Antibody substitutions against a MOSC domain-containing protein

The target, a MOSC domain-containing protein from an Acidimicrobiia bacterium: MAHVTGIHISEDTWPGRPHSVEEVEAIAGQGLVGDRKFGARRQISIVSTEELDEAAAKLGDAIPMGSTRRQITISEGRFTREPGSAIRLGDVVVEVAGDCSPCDEMEESVGPGARAALVQLGGVVGAIVEGGVIRVGDPVEFE

The starting antibody Fv, heavy and light variable domains: VH: DVQLQESGPSLVKPSQTLSLTCSVTGDTDDDDRRSWIRKFPGNRLEYMGYVAYNGSAFYNPSLKSRISITRDTSKNQYYLDLNSVTTEDTATYYCANEGFKYWGQGTLVTVSA VL: DIVLTQSPATLSVTPGNSVSLSCRASQSISDRLHWYQQKSHESPRLLIKYASERLSGIPSRFRGRGRGTRFRLSINSVETEDFGMYFCQQSKNLNLTFGGGTKLEIK

Predicted complex (target, then binder):
């Protein structure tokens, strides 16, 4: 069964270094409380260890948790990147909006070649449709 | 790959409202907070605040009673309104993305009778 | 407000020599300190984020160091294109503040 393995947020206004937390409040329509992206268009980003392991094999190097700059890491699963599917993180429900595309900041964080390795493996972005608290260890369901 | 451009009047009279527009092109769906910064004569920079995609804002406490930053996402624009200006509000006004990697060219606004 | 004090106000240097610019914070800001260059008639240009991380395209002669309350920007072997204003800026909280700047000018 898939579960939340990591949560990374940045409390700075600067796009930069996420840090790990054990829990975070999710507000429907807005984002993760205390994260610099609260109120942004893309309310939440989710990546899976299953997809990251495939990306790491393609890269030929490790991809440390949090280095991709995605907020929620889950233990397993492959995402549907088409809009409209849902992911439940404990009591929180996320509607997938699309692929979380690799960017220059992600490649600088992970290393050379990461952009290519993470194509279709770097997770998804979505909108929070039911809020609550997300905790490390919470069950994950693809709905 | 974001481009920002300030527009608005270059001269404003004391006690009036200074109103500026920042037009944004090349933006992505992962929208950053949209900021205003001003530079006074003598090279002093002051952060004025931001507006987020959902309309929530942060304002510099020194300006809080006079400032409003808003946005129109359908036009990919955001706005600065600064009420009750004085000659001390004479400055070059910049709009910038979150992270301050991309800045507009700046627009000088003079407050004078 | 977190006050950033930059020193010296002006540095005169002959191209080829090295300089070090200082930024001191009124309280600890860990590594939340960023450096900008601004030349005449241009917008500020971000050089270094988080005290020591150069942005892509910034020459390696620019080097940032520091943590807590004391920060420095070094420029090894100054080139003529480096002259202008340099500002530090903190991001420890949402009320972002800038230092007063150091003018780097030709000797």
């Amino acid at each position: 069964m898939a579960h939340v393995t990591g949560i990374h947020i940045s409390e700075d206004t600067w796009p930069g270094r996420p840090h790990s937390v054990e829990e975070v409040e999710a507000i429907a329509g807005q984002g993760l409380v205390g994260d610099r992206k609260f109120g942004a268009r893309r309310q939440i980003s989710i990546v899976s260890t299953e997809e990251l392991d495939e990306a790491a094999a393609k890269l030929g190097d490790a991809i440390p948790m949090g280095s991709t700059r995605r907020q929620i890491t889950i233990s397993e699963g492959r995402f549907t990147r088409e809009p409209g599917s849902a992911i439940r993180l404990g009591d929180v429900v996320v509607e997938v909006a699309g692929d979380c595309s690799p960017c220059d900041e992600m490649e600088e964080s992970v290393g050379p070649g990461a952009r290519a390795a993470l194509v279709q493996l770097g997770g998804v972005v979505g909108a929070i449709v039911e809020g609550g608290v997300i905790r490390v260890g919470d069950p994950v369901e693809f709905e | 790959d974001v481009q920002l451009q300030e527009s608005g009047p270059s001269l404003v009279k004391p006690s009036q409202t200074l109103s500026l527009t920042c037009s944004v092109t090349g933006d992505t769906d992962d929208d950053d907070r949209r900021s205003w910064i001003r530079k006074f004569p003598g090279n002093r920079l002051e952060y004025m605040g931001y507006v987020a995609y959902n309309g929530s804002a942060f304002y510099n406490p020194s300006l809080k009673s006079r400032i409003s930053i808003t946005r129109d996402t359908s036009k990919n624009q955001y706005y600065l309104d600064l009420n009750s200006v004085t000659t001390e509000d004479t400055a070059t006004y910049y709009c910038a993305n979150e992270g301050f990697k991309y800045w507009g060219q700046g627009t000088l606004v003079t407050v004078s009778a | 407000d977190i006050v950033l004090t930059q020193s010296p106000a002006t540095l005169s240097v002959t191209p080829g020599n090295s300089v070090s610019l200082s930024c001191r914070a009124s309280q600890s800001i860990s590594d939340r300190l960023h450096w900008y260059q601004q030349k005449s008639h241009e917008s500020p240009r971000l050089l270094i984020k988080y005290a020591s991380e150069r942005l892509s395209g910034i020459p390696s002669r620019f080097r940032g160091r520091g943590r807590g309350t004391r920060f420095r920007l070094s420029i090894n072997s100054v080139e003529t294109e480096d002259f202008g204003m340099y500002f530090c800026q903190q991001s420890k909280n949402l009320n972002l503040t800038f230092g007063g700047g150091t003018k780097l000018e030709i000797k």

The site consists mainly of target loops at Glu11–Arg17 and Arg36–Arg42, both containing arginine. Numbering runs sequentially along each chain. All structures and binding effects here are predicted by computer, not measured in a laboratory. Each variant is compared with the current lead, initially the starting antibody.

What does heavy p.Asn54Gln do in CDR-H2, where asparagine rests against target Gly39 and shares a backbone hydrogen bond with it? The variant is inferior by the score. It yields no reliable pose, so contacts cannot say why.

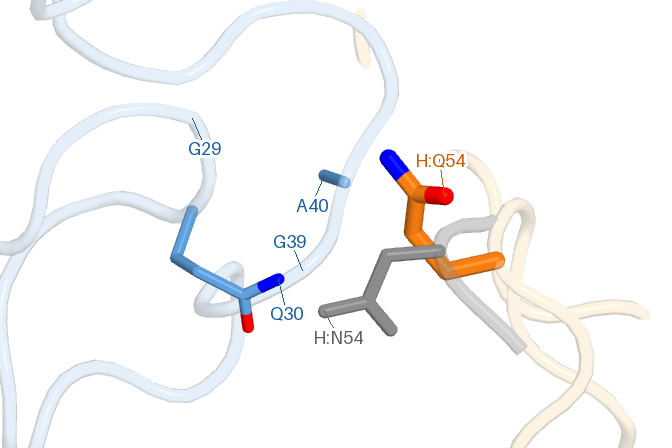
Heavy p.Asn54Gln near target Gly29, Gly39 and Ala40, with the old side chain gray, the new one orange and target residues blue. Dashes in these pictures mark polar contacts in a single prediction; the description keeps to bonds found in a majority of the models.

How does heavy p.Arg33Leu fare in CDR-H1, where arginine hydrogen-bonds to the backbone of target Arg36? By the score, it is inferior. Its placement is uncertain, though this design may depend on a bond that leucine's side chain cannot make.

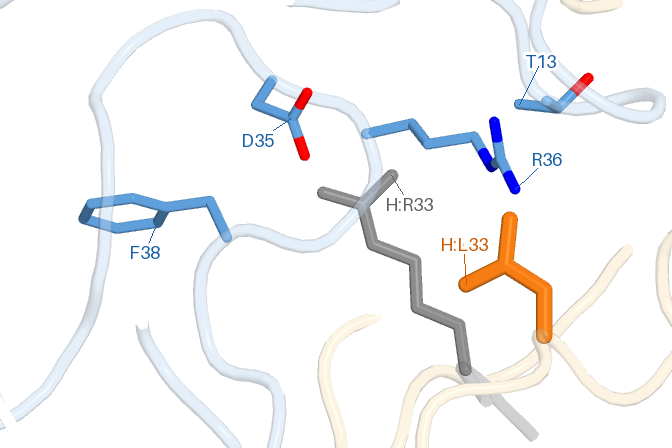
Heavy p.Arg33Leu near target Thr13 and Arg36.

What follows from heavy p.Tyr53Arg, replacing a CDR-H2 ring that lies against target Ala40 and Arg41? The score rates it inferior. No dependable pose emerges, but a positive charge beside Arg41 is plausibly unwelcome.

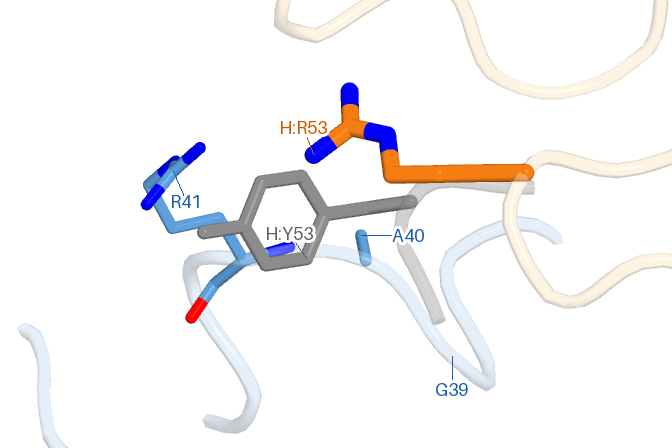
Heavy p.Tyr53Arg near target Ala40 and Arg41.

Does light p.Asn93Gly matter, given that this CDR-L3 asparagine has no consistent target contact? The variant is about level by the score and is not kept. Glycine only grazes target Thr13, and new hydrogen bonds from heavy Thr28 and light Tyr50 bring no clear benefit.

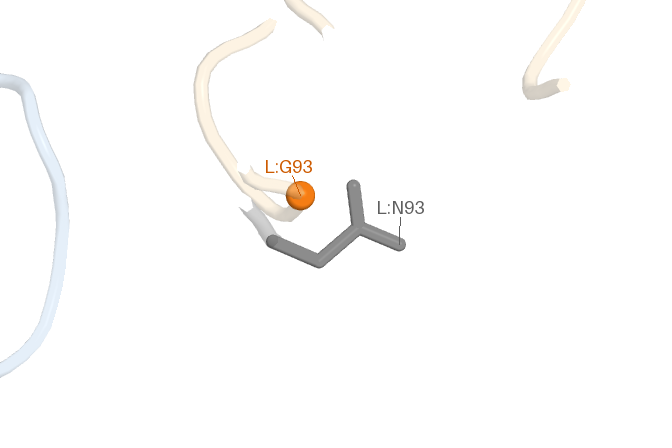
Light p.Asn93Gly, with no target residue near enough to draw.

What happens with heavy p.Asn54Gln/p.Glu98Asp plus light p.Leu94Lys? Asn54 touches target Gly39, Glu98 in CDR-H3 forms a salt bridge with target Arg36, and Leu94 in CDR-L3 touches target Thr13. The combination is superior by the score and becomes the current lead. Gln54 hydrogen-bonds to the Gly29 and Gly39 backbones, Asp98 keeps the bridge and meets Pro15, and Lys94 still touches Thr13. Heavy Arg33 now sits near the like charge of Arg36. This variant cannot assign credit to any one substitution.

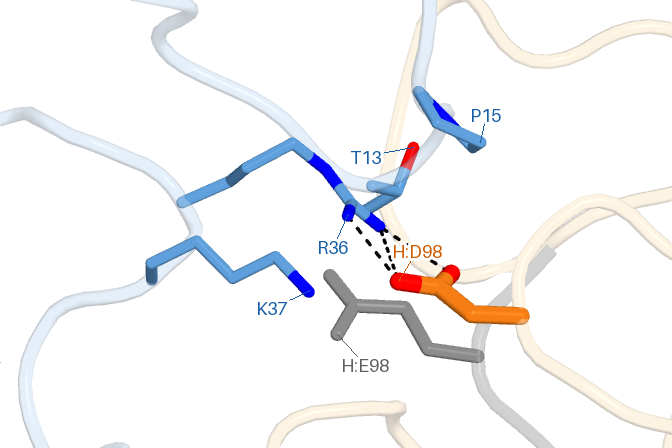
Heavy p.Glu98Asp near target Pro15, Arg36 and Lys37.

And light p.Asn93Gly in this lead, where the asparagine's backbone hydrogen-bonds to target Thr13? Superior by the score, it is carried forward. Glycine itself hardly reaches Thr13, but heavy Tyr50 gains contact there and heavy Asp32 meets target Lys37. A more flexible loop may let the revised interface settle.

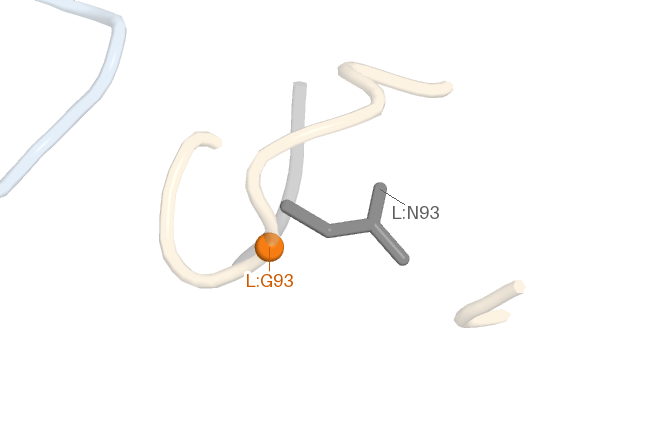
Light p.Asn93Gly, with no target residue within drawing range.

How does heavy p.Tyr50Lys with light p.Asp31Glu/p.Ser56Gly compare? Tyr50 in CDR-H2 lies against target Thr13, Asp31 in CDR-L1 pairs with target Arg17, and Ser56 in CDR-L2 brushes target Glu108. The score finds it far inferior. Lys50 hydrogen-bonds to the Thr13 backbone and Gly56 still brushes Glu108, but Glu31 holds no steady contact. Losing the ring or the Arg17 salt bridge could be responsible.

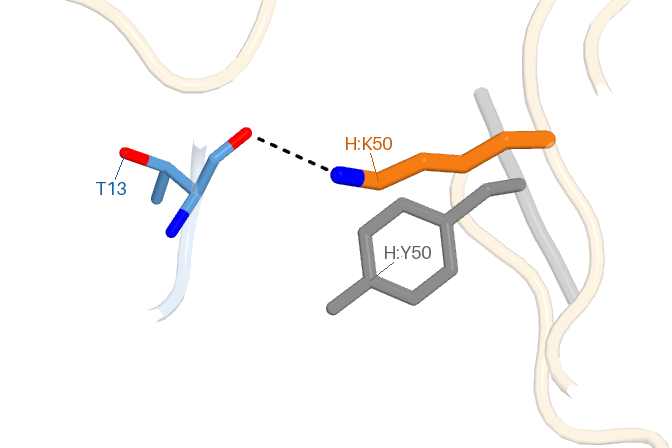
Heavy p.Tyr50Lys beside target Thr13.

What about light p.Tyr50Val, where the CDR-L2 tyrosine covers target Trp14, Gly16 and Arg17 and hydrogen-bonds to the Pro15 and Arg17 backbones? This variant is far inferior by the score. Valine retains only the Arg17 contact, probably because it lacks both the broad ring and the hydroxyl.

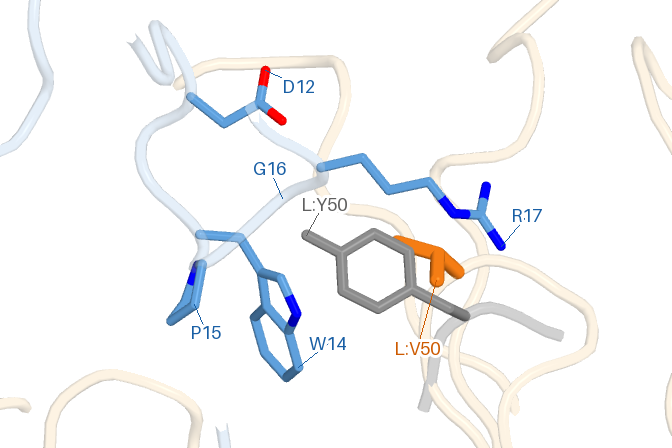
Light p.Tyr50Val beside target Trp14, Pro15, Gly16 and Arg17.

What is the effect of heavy p.Asp29Phe, where the CDR-H1 aspartate forms salt bridges with target Arg41 and Arg42? It proves inferior by the score. Phenylalanine offers just a backbone hydrogen bond to Arg42, suggesting that negative charge matters here.

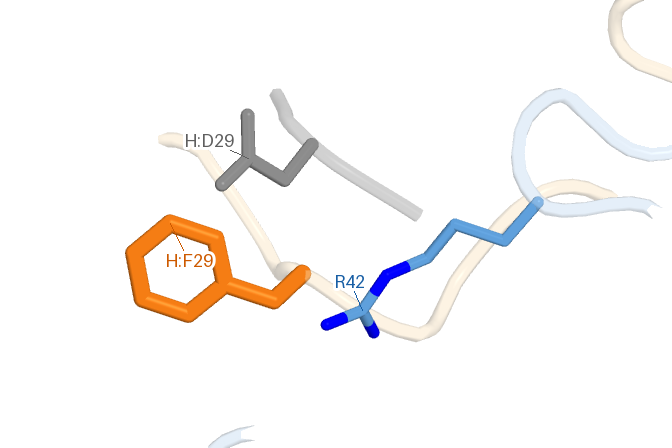
Heavy p.Asp29Phe near target Arg42, with the old binder overlaid on the new pose.

Where does the reversal heavy p.Asp98Glu stand, given that aspartate touches target Pro15 and pairs with target Arg36? By the score, it is far inferior. Glutamate keeps both contacts and adds a bridge to target Lys37, while heavy Asp32 loses its own. The longer acid may disturb its neighbours, so this lead appears to need aspartate.

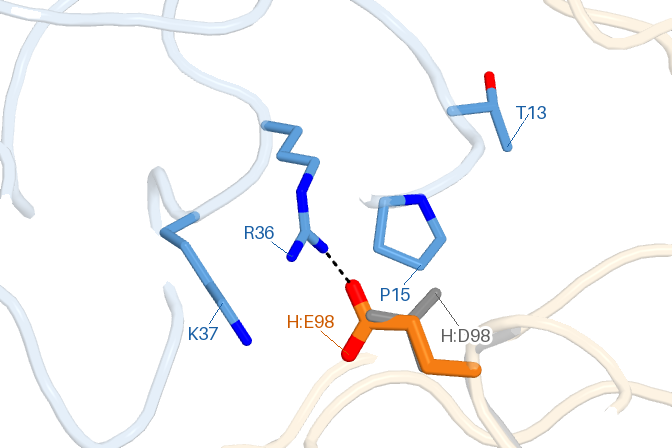
Heavy p.Asp98Glu near target Pro15, Arg36 and Lys37.

How does light p.Ser91Gln perform, where the CDR-L3 serine sits against target Trp14? The result is far inferior by the score. There is no trustworthy pose, although crowding of the tryptophan is a reasonable guess.

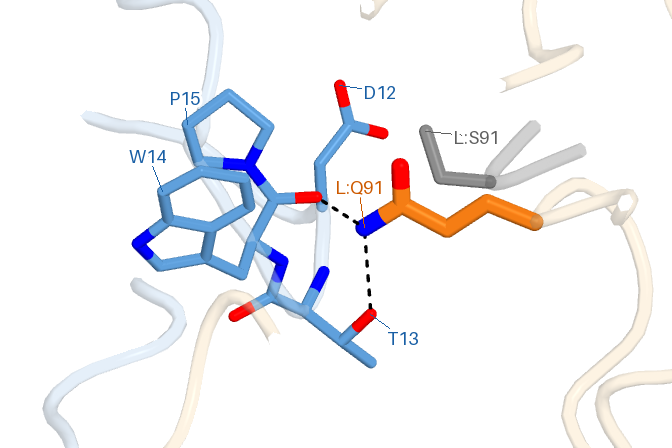
Light p.Ser91Gln near target Thr13 and Trp14.

What does the reversal heavy p.Gln54Asn change, with glutamine hydrogen-bonded to the backbones of target Gly29, Gly39 and Ala40? The two are roughly equal by the score, and glutamine stays. Asparagine merely rests on Gly39, so those bonds seem dispensable, and Gln54 is unlikely to explain the earlier combined gain alone.

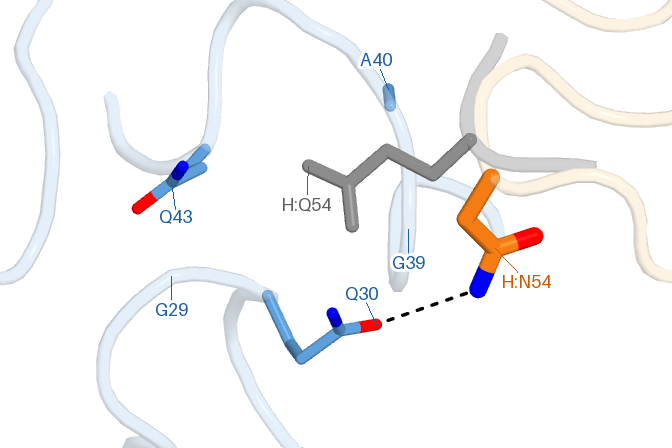
Heavy p.Gln54Asn near target Gly29, Gly39 and Ala40.

What comes of light p.Lys49Asn, at a framework lysine that touches target Trp14 and pairs with target Glu108? The score is about unchanged, and lysine remains. Asparagine hydrogen-bonds to Trp14 while heavy Lys101 picks up Glu108, which may compensate.

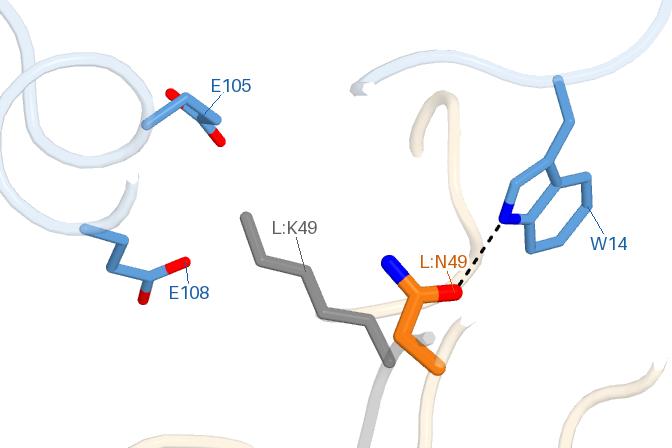
Light p.Lys49Asn near target Trp14 and Glu108.

How does light p.Lys49Arg handle that same position between target Trp14 and Glu108? It is inferior by the score. Arginine pairs with target Glu105 instead, and heavy Lys101 again takes Glu108. Unlike lysine and asparagine, arginine leaves Trp14 untouched, which may be the cost.

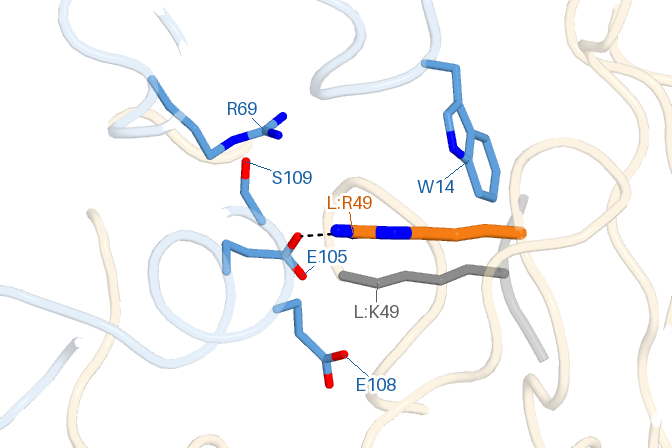
Light p.Lys49Arg near target Trp14, Glu105 and Glu108.

What does heavy p.Arg33Leu do now, when arginine hydrogen-bonds to the target Thr13 and Arg36 backbones and presses against Arg36's like charge? Far superior by the score, this variant becomes the current lead. Leucine touches both only lightly. Heavy Asp32 loses its Lys37 and Ala40 contacts, but heavy Asp31 takes up those target residues and heavy Asp30 pairs with Arg41. Relieved repulsion and a rearranged acidic loop probably help. The same substitution was inferior in the starting antibody, so context matters.

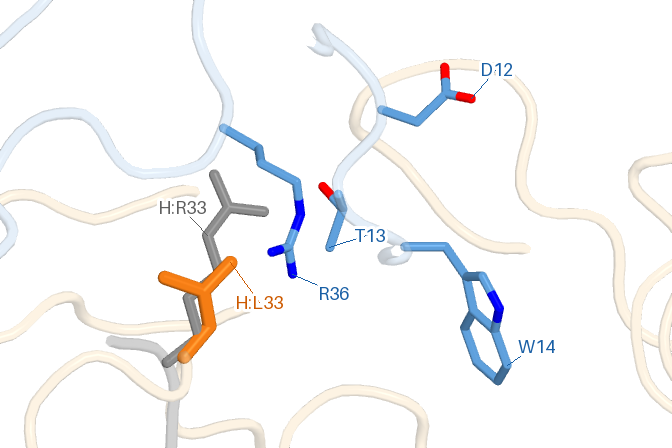
Heavy p.Arg33Leu near target Thr13, Trp14 and Arg36.

How does heavy p.Tyr50Leu with light p.Arg32Leu/p.Ser91Phe turn out? Tyr50 touches target Thr13, Arg32 in CDR-L1 pairs with target Asp12, and Ser91 adjoins target Trp14. The score marks it far inferior. No convincing pose results, and a lost ring, a lost salt bridge and added bulk cannot be separated as causes.

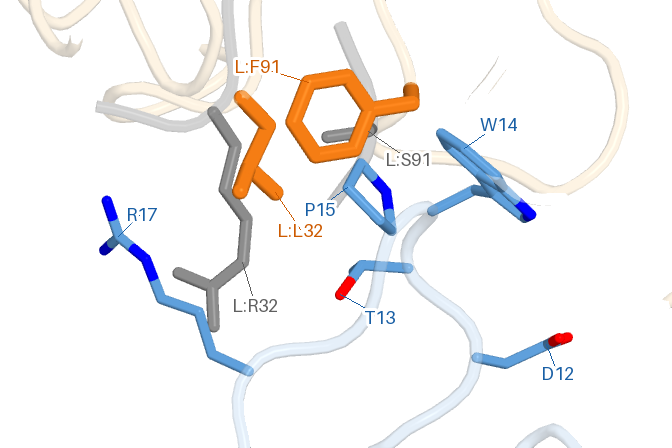
Light p.Arg32Leu/p.Ser91Phe near target Asp12, Trp14 and Arg17.

What of heavy p.Leu33Ile, where leucine just reaches target Thr13 and Arg36? Isoleucine is far inferior by the score. Its own contacts are similar, but heavy Asp30 loses its Arg41 bridge and heavy Asp31 loses hydrogen bonds to Lys37 and Arg41. Branching next to the backbone may reshape the loop, so removing the charge is apparently not enough.

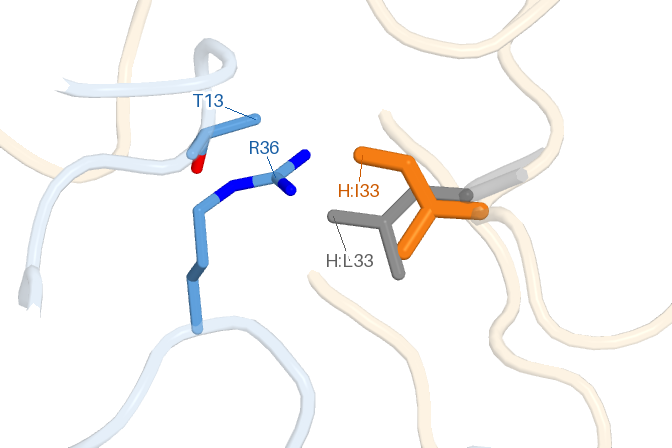
Heavy p.Leu33Ile near target Thr13 and Arg36.

The best design carries heavy p.Arg33Leu/p.Asn54Gln/p.Glu98Asp and light p.Asn93Gly/p.Leu94Lys. It is far superior to the start by the score, with a confidently predicted interface.

Its sequences: VH: DVQLQESGPSLVKPSQTLSLTCSVTGDTDDDDLRSWIRKFPGNRLEYMGYVAYQGSAFYNPSLKSRISITRDTSKNQYYLDLNSVTTEDTATYYCANDGFKYWGQGTLVTVSA VL: DIVLTQSPATLSVTPGNSVSLSCRASQSISDRLHWYQQKSHESPRLLIKYASERLSGIPSRFRGRGRGTRFRLSINSVETEDFGMYFCQQSKGKNLTFGGGTKLEIK

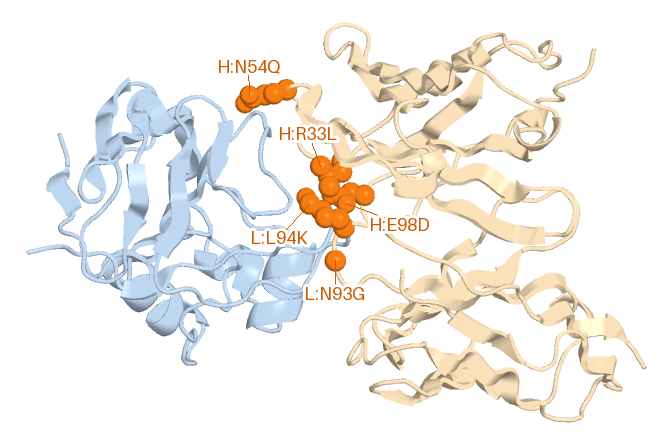
The final complex, with the target pale blue, the binder pale orange and side chains that differ from the start as orange spheres.

The predictions favor acids facing this target's basic loops: heavy Asp29, Asp30 and Asp31 at Arg41 and Arg42, the short heavy Asp98 at Arg36 and Lys37, and light Asp31 at Arg17. Light Arg32 complements target Asp12. They also favor rings, with light Tyr50 across target Trp14–Arg17, heavy Phe100 on Trp14, heavy Tyr50 on Thr13 and heavy Tyr53 on Ala40 and Arg41. Of these, light Asp31, light Arg32 and heavy Tyr50 were changed only in combinations, and heavy Phe100 not at all.

Light position 91 seems best kept small beside Trp14. With heavy Gln54, heavy Asp98 and light Lys94 in place, the predictions prefer glycine at light 93 and then leucine at heavy 33. Heavy 54 tolerates either amide in the later lead, and light 49 accepts lysine or asparagine. The choices to avoid are arginine at heavy 53 or light 49, isoleucine at heavy 33, a longer acid at heavy 98, and loss of the heavy Asp29 charge or the light Tyr50 ring.